Nanobody substitutions against a HigB-family toxin

The target is a HigB-family toxin, the toxin half of a type II toxin-antitoxin system, from Cyanophyceae. The binder is a nanobody, whose three CDR loops usually do most of the gripping. Residues are numbered sequentially along each chain as shown, not by an antibody scheme.

Target sequence: MRIIKKSRIKEYWEKYPDAEASLITWTKFIENQTWNSPTELSASSIFRPDPVKNLVVFNIGGNKYRLITYIDYTNQIIFIRDFLTHAEYEKNKWKNDAWFNS

Starting binder sequence: EVQLVESGGGLVQPGGSLRLSCVGSGRTESIYLRGWYRQAPGQEPEFLARIFSNGNIRYADSVKGRFTISRDLAKSTVYLQMDYLKPEDTAVYYCNAFDLETEEEAWGQGTQVTVSS

Predicted structure:
Amino acid sequence: MRIIKKSRIKEYWEKYPDAEASLITWTKFIENQTWNSPTELSASSIFRPDPVKNLVVFNIGGNKYRLITYIDYTNQIIFIRDFLTHAEYEKNKWKNDAWFNS
Amino acid sequence: EVQLVESGGGLVQPGGSLRLSCVGSGRTESIYLRGWYRQAPGQEPEFLARIFSNGNIRYADSVKGRFTISRDLAKSTVYLQMDYLKPEDTAVYYCNAFDLETEEEAWGQGTQVTVSS
């Protein structure tokens, strides 16, 4: 899949250095994926992708971080929407994303 | 860079109809999606409808059956037909677009819709 706003990944690990290895691995993993449906994505055990309405949440650095994304399966595109600590994720403010309820 | 301008807002009585237009100018060939949102005073912005470059359409549950999104590719224009309008539909209506080439969102300045007798 093509990652949109891929440069954000480096910004995230500069802010959270212990996420660097996991974010680099995630980036390489995603670029080799060709998921055609949410069902196919949900069968993946690595990064534990979790579809929540129109967004997909990945575990980064085990349970420490959540990477919020949007996936267009038809065009094989993944959009970076946000990157959160587990505590920030639990506050649910990321659900205010304009793409969450679309 | 794309620029968006909404029009078609105004005062309408309950049960009436309005058609909003969102004219895009500048670089429109790499637009991935266009959408409509609204914001009433003191409220969070609300998603209404979205049309993707491939023609796929999504609606918010709150407007299904009353609002219809459409487009005219030759005019770089997206429309929102609003039927059976209610006082609760009173808000500023915004269109937006996402450009795959620049990876940026663009927003219009908004058009006021007022539903009142």

The starting design has no settled placement: the model gives no reliable picture of how it sits on the toxin, so none of its contacts can be named. Its third CDR is rich in acidic residues, while the toxin carries many lysines and arginines, so charge attraction is a fair first guess. Each variant below is compared with the working design, the best one so far. Structures and rankings alike come from computation; however plausible, they are predictions, and no binding has been measured.

1. The first variant makes two substitutions in CDR3 of the starting design: leucine 100 to glycine and glutamate 101 to leucine. Neither old residue has a reliable contact to lose. The variant ranks lower than the starting design, which remains the working design. It has no dependable pose either, so the contacts cannot explain the drop. One possibility is that removing an acidic charge hurts against a basic toxin, but the two changes cannot be separated here.

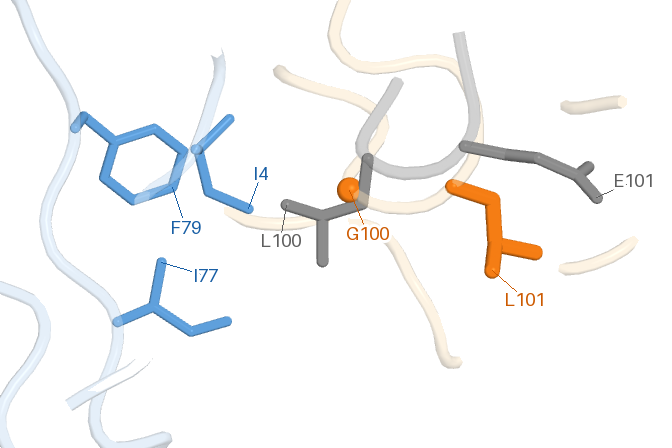
Leucine 100 to glycine and glutamate 101 to leucine, old side chains gray and new ones orange, near the target's Ile4, Ile77 and Phe79 in blue. In every panel, a dashed line is a polar contact in that particular model; a bond that most other predictions lack is treated as absent in the text.

2. The next variant keeps only leucine 100 to glycine. Again, the old side chain has no reliable contact. Predicted affinity falls, and the starting design is kept. The glycine substitution is therefore unfavorable by itself in this background, even with Glu101 intact. With no trustworthy pose before or after, the structure gives no reason.

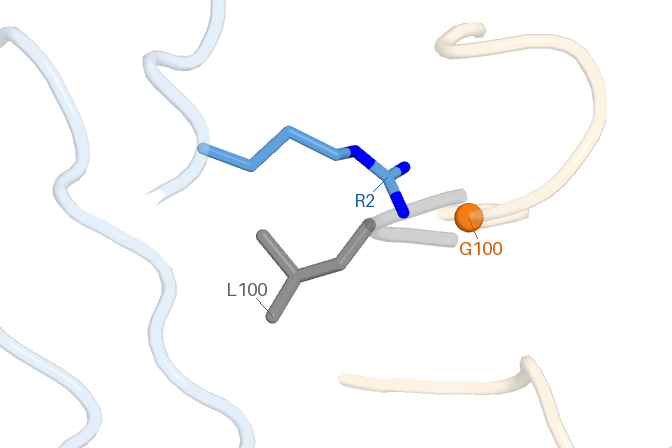
Leucine 100 to glycine, with the old binder laid onto the new pose, near the target's Arg2.

3. Attention moves to CDR1, with leucine 33 to alanine. Leucine 33 has no dependable contact in the starting design. The variant strongly outperforms it in silico and becomes the working design. A confident contact now appears: the binder's Ala33 lies against the target's Trp99. Perhaps the smaller side chain leaves room for that bulky ring to come close.

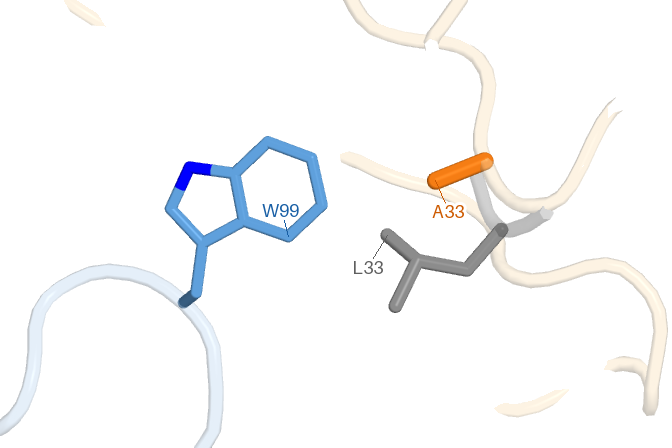
Leucine 33 to alanine, beside the target's Trp99.

4. On the Ala33 design, threonine 102 in CDR3 becomes glutamate. The threonine makes no lasting contact with the toxin in this pose. The variant is a far poorer predicted binder, so Thr102 stays. Glutamate finds no steady partner either, and the contacts do not explain so large a loss. An added charge without a partner may simply be a cost.

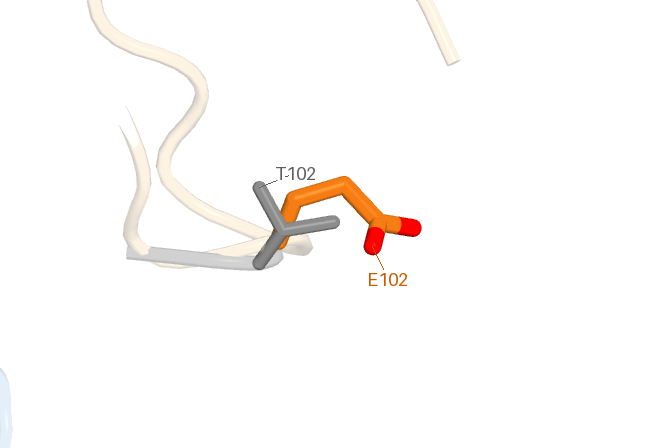
Threonine 102 to glutamate, with the old binder laid onto the new pose and no target residue close enough to draw.

5. Two tryptophans come next: phenylalanine 52 to tryptophan in CDR2 and leucine 100 to tryptophan in CDR3. Phe52 packs against the target's Trp99 and Phe100; Leu100 rests on Ile77, and its backbone hydrogen-bonds to Arg2. The modelled interaction gets much weaker, and the working design is unchanged. The reliable pose is lost. Tryptophan is larger than either original residue and may not fit, though the pair does not show which change matters more.

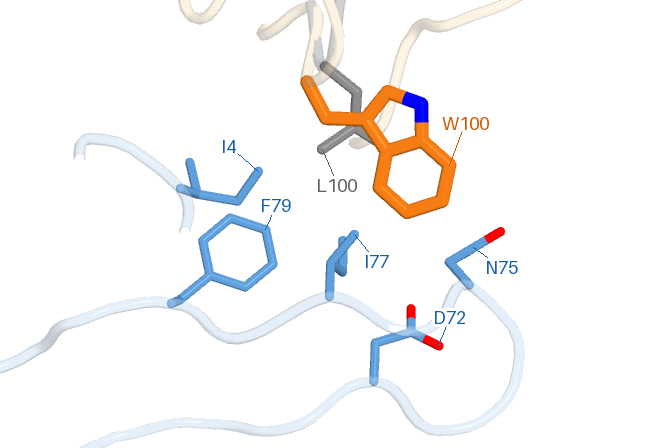
Leucine 100 to tryptophan, with the variant laid onto the earlier design's pose, near the target's Ile4, Asp72, Asn75, Ile77 and Phe79.

6. In CDR2, arginine 50 becomes phenylalanine. The arginine packs against the target's Trp99. This variant ranks far lower and is set aside. Phe50 packs on Ala98 instead, while the binder's Tyr32, Phe47 and Leu100 gain contacts with Trp99, Ala98 and Phe79, and Phe52 loses Phe100. That tally does not account for the drop; the loss of arginine's positive, polar group is one possible cause.

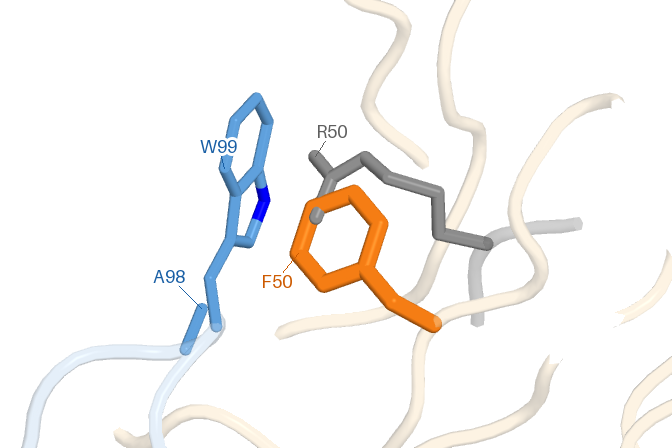
Arginine 50 to phenylalanine, near the target's Ala98 and Trp99.

7. Near the end of CDR3, glutamate 105 becomes phenylalanine. The glutamate only grazes the target's Trp99. The variant is a better predicted binder and becomes the working design. Phe105 packs on Ala98 and Trp99, and the whole pose shifts: Tyr32 reaches Trp99, and Tyr37 packs on Ala98 and hydrogen-bonds to its backbone. In exchange, Ala33 leaves Trp99, Phe52 leaves Phe100 and Phe98 leaves Ile4. An aromatic ring plausibly suits this nonpolar patch better than a charged side chain.

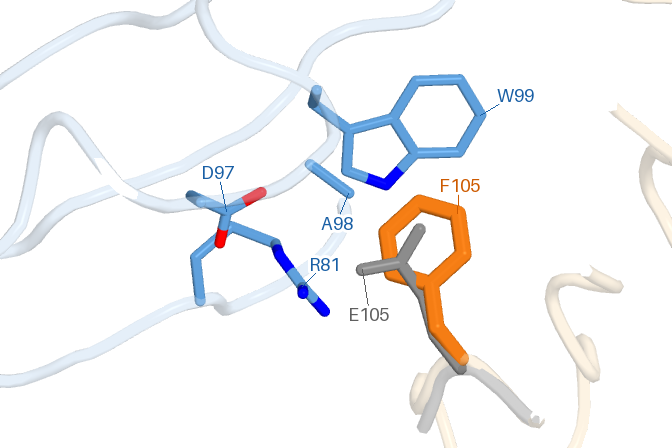
Glutamate 105 to phenylalanine, with the old binder laid onto the new pose, near the target's Arg81, Asp97, Ala98 and Trp99.

8. The same position is tested again, with phenylalanine 105 to aspartate. What is at stake is the packing on the target's Ala98 and Trp99. Predicted affinity falls steeply, and Phe105 is retained. Aspartate holds no steady contact, and the pose shifts. Tyr37 loses its hydrogen bond to Ala98, and Phe98 swaps Arg81 for Ile4. Aspartate is small and charged, and probably cannot replace the ring's packing.

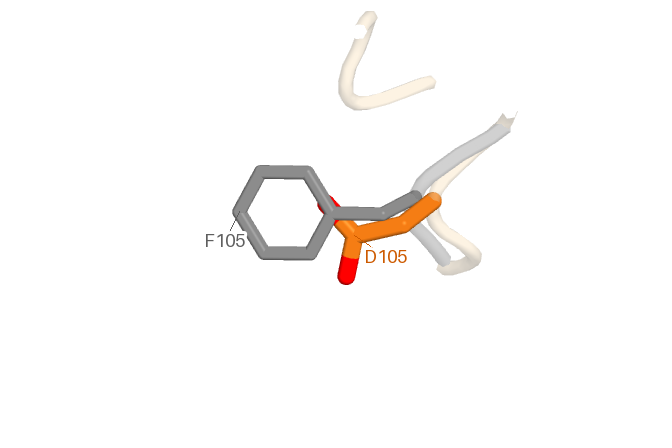
Phenylalanine 105 to aspartate, with the old binder laid onto the new pose and no target residue close enough to draw.

9. This variant pairs arginine 50 to methionine with glutamate 103 to aspartate. Arg50 packs on the target's Trp99 and hydrogen-bonds to Ser102. Glu103 forms a salt bridge with Arg8, packs on Lys5 and Phe79, and hydrogen-bonds through its side chain to the backbones of Lys5 and Ile80 and through its own backbone to Arg81. The variant underperforms badly in silico and is not carried forward. Met50 keeps Trp99 but loses Ser102. Asp103 keeps Lys5 and Arg8 but loses its other contacts, and Thr102 loses a backbone hydrogen bond to Arg8. Aspartate has the same charge on a shorter arm, which may not reach as well, but the two substitutions share the blame.

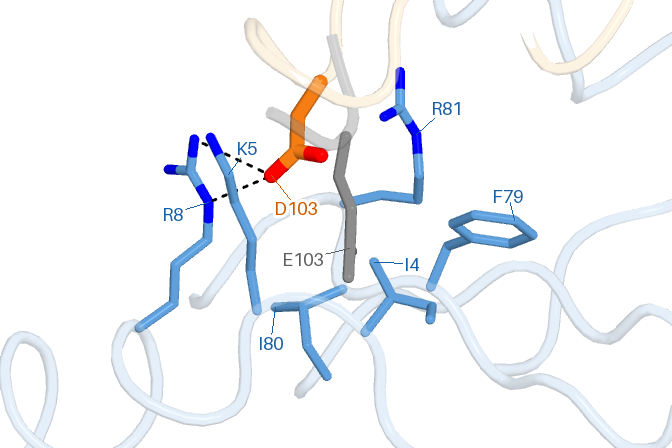
Glutamate 103 to aspartate, near the target's Ile4, Lys5, Arg8, Phe79, Ile80 and Arg81.

10. Two earlier substitutions return, now together on the Phe105 design: leucine 100 to glycine and threonine 102 to glutamate. Leu100 packs on the target's Ile4 and Phe79; Thr102 contributes a backbone hydrogen bond to Arg8. The variant ranks higher and becomes the working design. Gly100 gives up nearly all of its packing, while Glu102 keeps the backbone bond and adds a salt bridge with Lys5. Opposite charges offer a likely reason, although neither substitution is tested alone in this background.

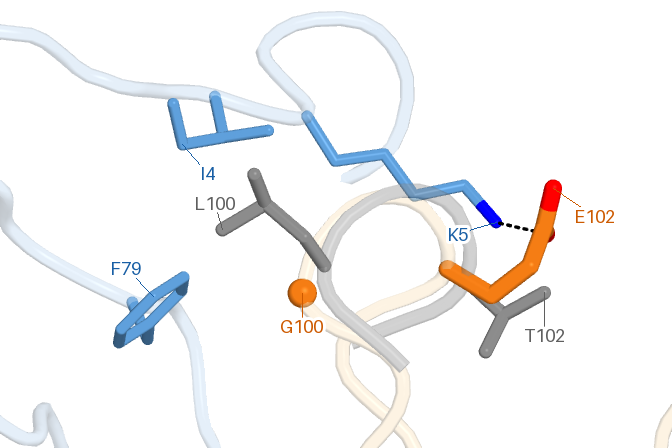
Threonine 102 to glutamate and leucine 100 to glycine, near the target's Ile4, Lys5 and Phe79.

11. Two neighboring acids change: glutamate 103 to tyrosine and glutamate 104 to tyrosine. Glu103 bonds to the backbones of the target's Lys5 and Ile80, packs on Lys5 and Phe79, and uses its own backbone to reach Arg8 and Arg81. Glu104 forms a salt bridge with Arg8. The modelled interaction becomes far weaker, and both glutamates stay. No reliable pose survives. Two negative charges are lost beside a basic patch, a probable cost, but the pair does not divide it.

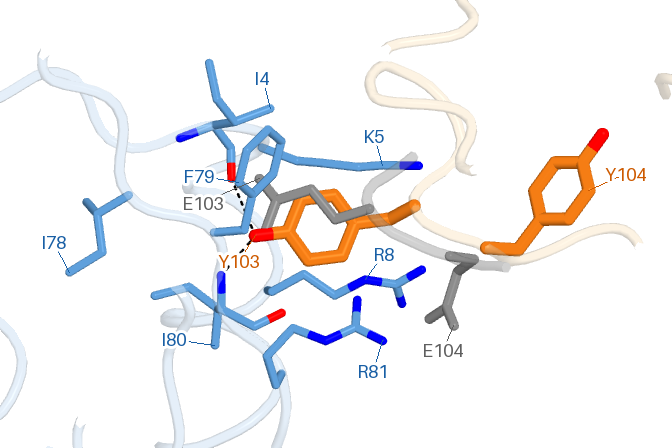
Glutamates 103 and 104 to tyrosine, near the target's Ile4, Lys5, Arg8, Ile78, Phe79, Ile80 and Arg81.

12. In CDR3, phenylalanine 98 becomes tryptophan. The phenylalanine packs on the target's Phe79, Arg81 and Trp99. The variant is a much poorer predicted binder, and Phe98 is kept. The confident pose disappears. Both residues are aromatic, so the larger size of tryptophan is the natural suspect.

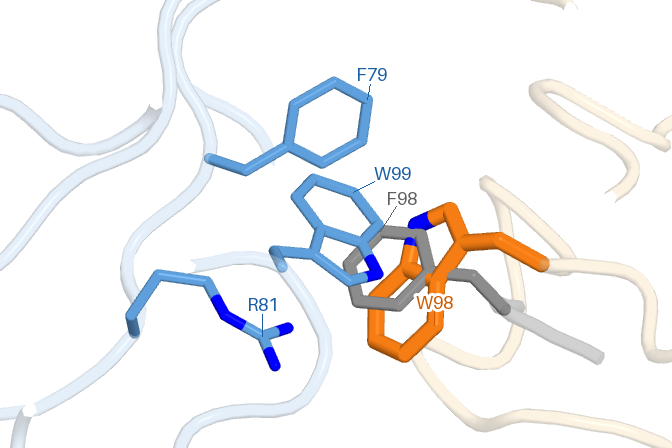
Phenylalanine 98 to tryptophan, near the target's Phe79, Arg81 and Trp99.

13. Glutamate 102 becomes lysine, which reverses its charge. The glutamate pairs with the target's Lys5, and its backbone hydrogen-bonds to Arg8. Predicted affinity drops sharply, leaving the working design as it was. The pose is no longer dependable. A lysine facing Lys5 would put like charges together, which plausibly explains the loss.

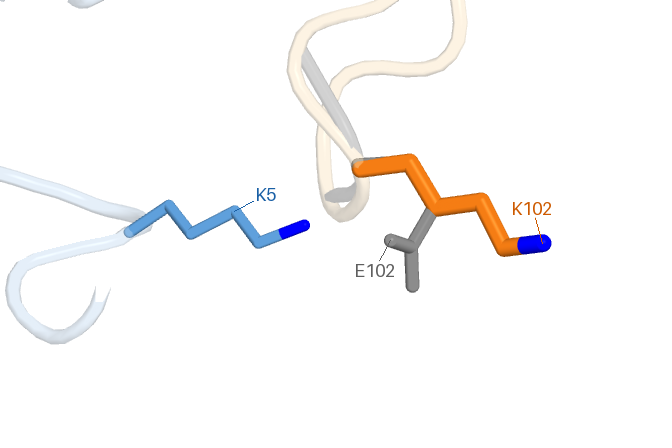
Glutamate 102 to lysine, with the variant laid onto the earlier design's pose, near the target's Lys5.

14. Two more CDR3 substitutions are combined: asparagine 96 to phenylalanine and phenylalanine 98 to methionine. Asn96 makes only a marginal contact with the target's Ala98, while Phe98 packs on Phe79, Arg81 and Trp99. The variant ranks far below the working design, which stands. Again no trustworthy pose remains. Methionine lacks the aromatic ring, and phenylalanine at 96 adds bulk; either could contribute.

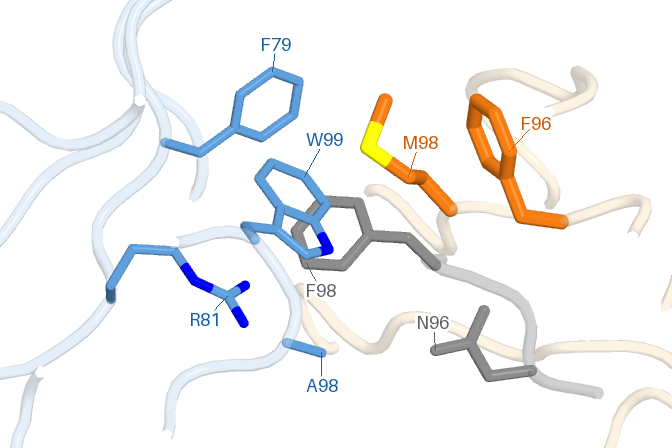
Phenylalanine 98 to methionine and asparagine 96 to phenylalanine, near the target's Phe79, Arg81, Ala98 and Trp99.

15. Here glutamate 103 to tyrosine is made alone, with Glu104 left in place. The contacts at risk are those with the target's Lys5, Arg8, Phe79, Ile80 and Arg81. The variant strongly underperforms in silico and is dropped, so this one substitution is enough for a large loss. Tyr103 is not idle: it packs on Ile4, Lys5, Arg8 and Phe79 and bonds to the backbone of Ile4. Yet the salt bridges from Glu102 and Glu104 vanish. New packing apparently does not repay the lost charge pairing.

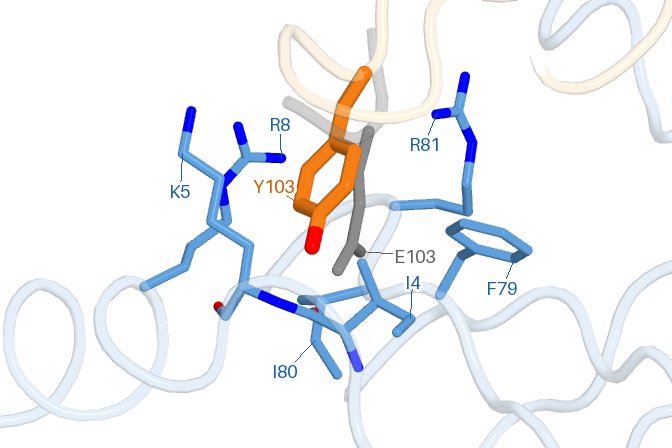
Glutamate 103 to tyrosine, near the target's Ile4, Lys5, Arg8, Phe79, Ile80 and Arg81.

16. Back in CDR1, tyrosine 32 becomes isoleucine. The tyrosine hydrogen-bonds to the target's Asp72 and packs on Asp72, Phe79 and Trp99. The modelled interaction weakens greatly, and Tyr32 stays. The pose loses its reliability. Isoleucine is nonpolar and has no ring, so it can replace neither the hydrogen bond nor the aromatic packing.

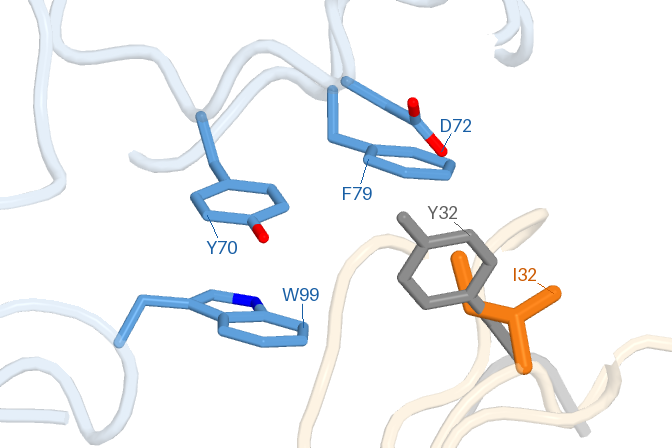
Tyrosine 32 to isoleucine, with the variant laid onto the earlier design's pose, near the target's Tyr70, Asp72, Phe79 and Trp99.

17. This variant joins glycine 100 to serine with phenylalanine 105 to leucine. Gly100 only brushes the target's Ile4 and Phe79; Phe105 packs on Ala98 and Trp99. The pair ranks far lower, and the working design holds. No confident pose is left. Leucine is nonpolar but not aromatic, which may matter beside Trp99, though serine's share is unknown.

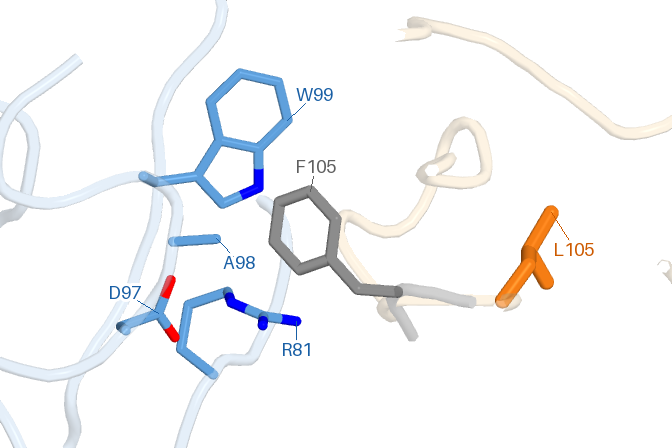
Phenylalanine 105 to leucine, with the variant laid onto the earlier design's pose, near the target's Arg81, Asp97, Ala98 and Trp99.

18. Glutamate 103 to leucine is paired with phenylalanine 105 to lysine. The first residue anchors CDR3 to the target's Lys5 and its neighbors; the second packs on Ala98 and Trp99. The result is a far poorer predicted binder, and neither change is adopted. The dependable pose is gone. Together the substitutions remove a negative charge and an aromatic ring, and the loss cannot be assigned to one of them.

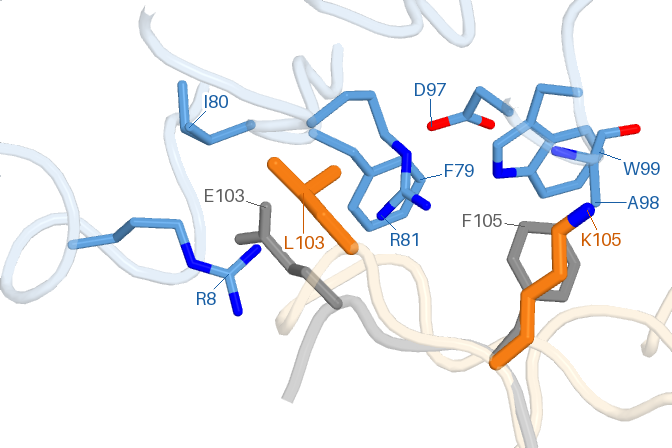
Glutamate 103 to leucine and phenylalanine 105 to lysine, with the variant laid onto the earlier design's pose, near the target's Arg8, Phe79, Ile80, Arg81, Asp97, Ala98 and Trp99.

19. The last variant returns phenylalanine 105 to glutamate, the residue in the starting design. The aromatic packing on the target's Ala98 and Trp99 is again at stake. Predicted affinity falls heavily, and the phenylalanine remains. Without it, the pose is no longer reliable. As with aspartate, a charged side chain seems a poor substitute for a ring here.

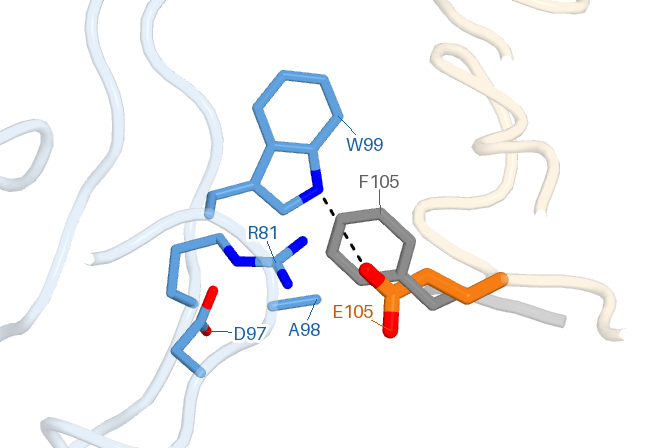
Phenylalanine 105 to glutamate, near the target's Arg81, Asp97, Ala98 and Trp99.

The best design overall is the one reached in variant 10. It differs from the start by alanine 33, glycine 100, glutamate 102 and phenylalanine 105, ranks far higher, and has a confident predicted interface.

Final binder sequence: EVQLVESGGGLVQPGGSLRLSCVGSGRTESIYARGWYRQAPGQEPEFLARIFSNGNIRYADSVKGRFTISRDLAKSTVYLQMDYLKPEDTAVYYCNAFDGEEEEFAWGQGTQVTVSS

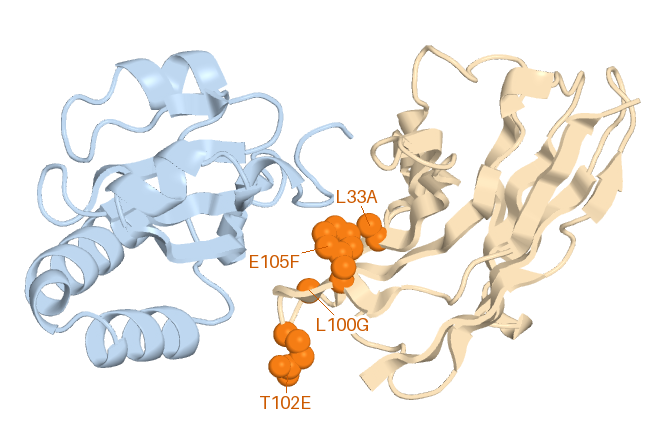
The whole final complex, target pale blue and binder pale orange, with the side chains that differ from the start as orange spheres.

What this target wants from a binder, as far as the predictions go, is two kinds of chemistry side by side. The first is acidic. Binder residues 102, 103 and 104 face the target's Lys5 and Arg8, and the predictions favor glutamate at all three. The case is strongest at 103, where tyrosine alone brings a large loss; aspartate and leucine also fare badly there, but only alongside other changes. At 102, lysine is clearly disfavored, while glutamate's advantage over threonine depends on the background and came with glycine 100. At 104, the only test was a paired one.

The second is aromatic. Phe105 covers Ala98 and Trp99, and neither acid tested there can stand in for it; leucine and lysine also fail, though in pairs. Phe98 packs on Phe79, Arg81 and Trp99, where tryptophan is disfavored and methionine fares badly in a pair. Tyr32 offers both a ring and a hydrogen bond to Asp72, and isoleucine supplies neither.

Around this core, arginine is favored at 50, where it meets Trp99 and Ser102, and a small alanine is favored over leucine at 33. Glycine at 100 is less certain: it ranks lower alone in the starting design and higher only beside Glu102. Tyr37, Phe47, Arg58 and Trp107 also touch the target in the final model, but no variant tests them, and Phe52 is tested only in a pair.

The substitutions to avoid, then, are those that remove or reverse the acidic charges facing Lys5 and Arg8, put a charge where Phe105 sits, or trade the ring of Tyr32 for a plain nonpolar chain. Extra contacts alone are a weak guide, since variants 6 and 15 both gain some and still rank far lower.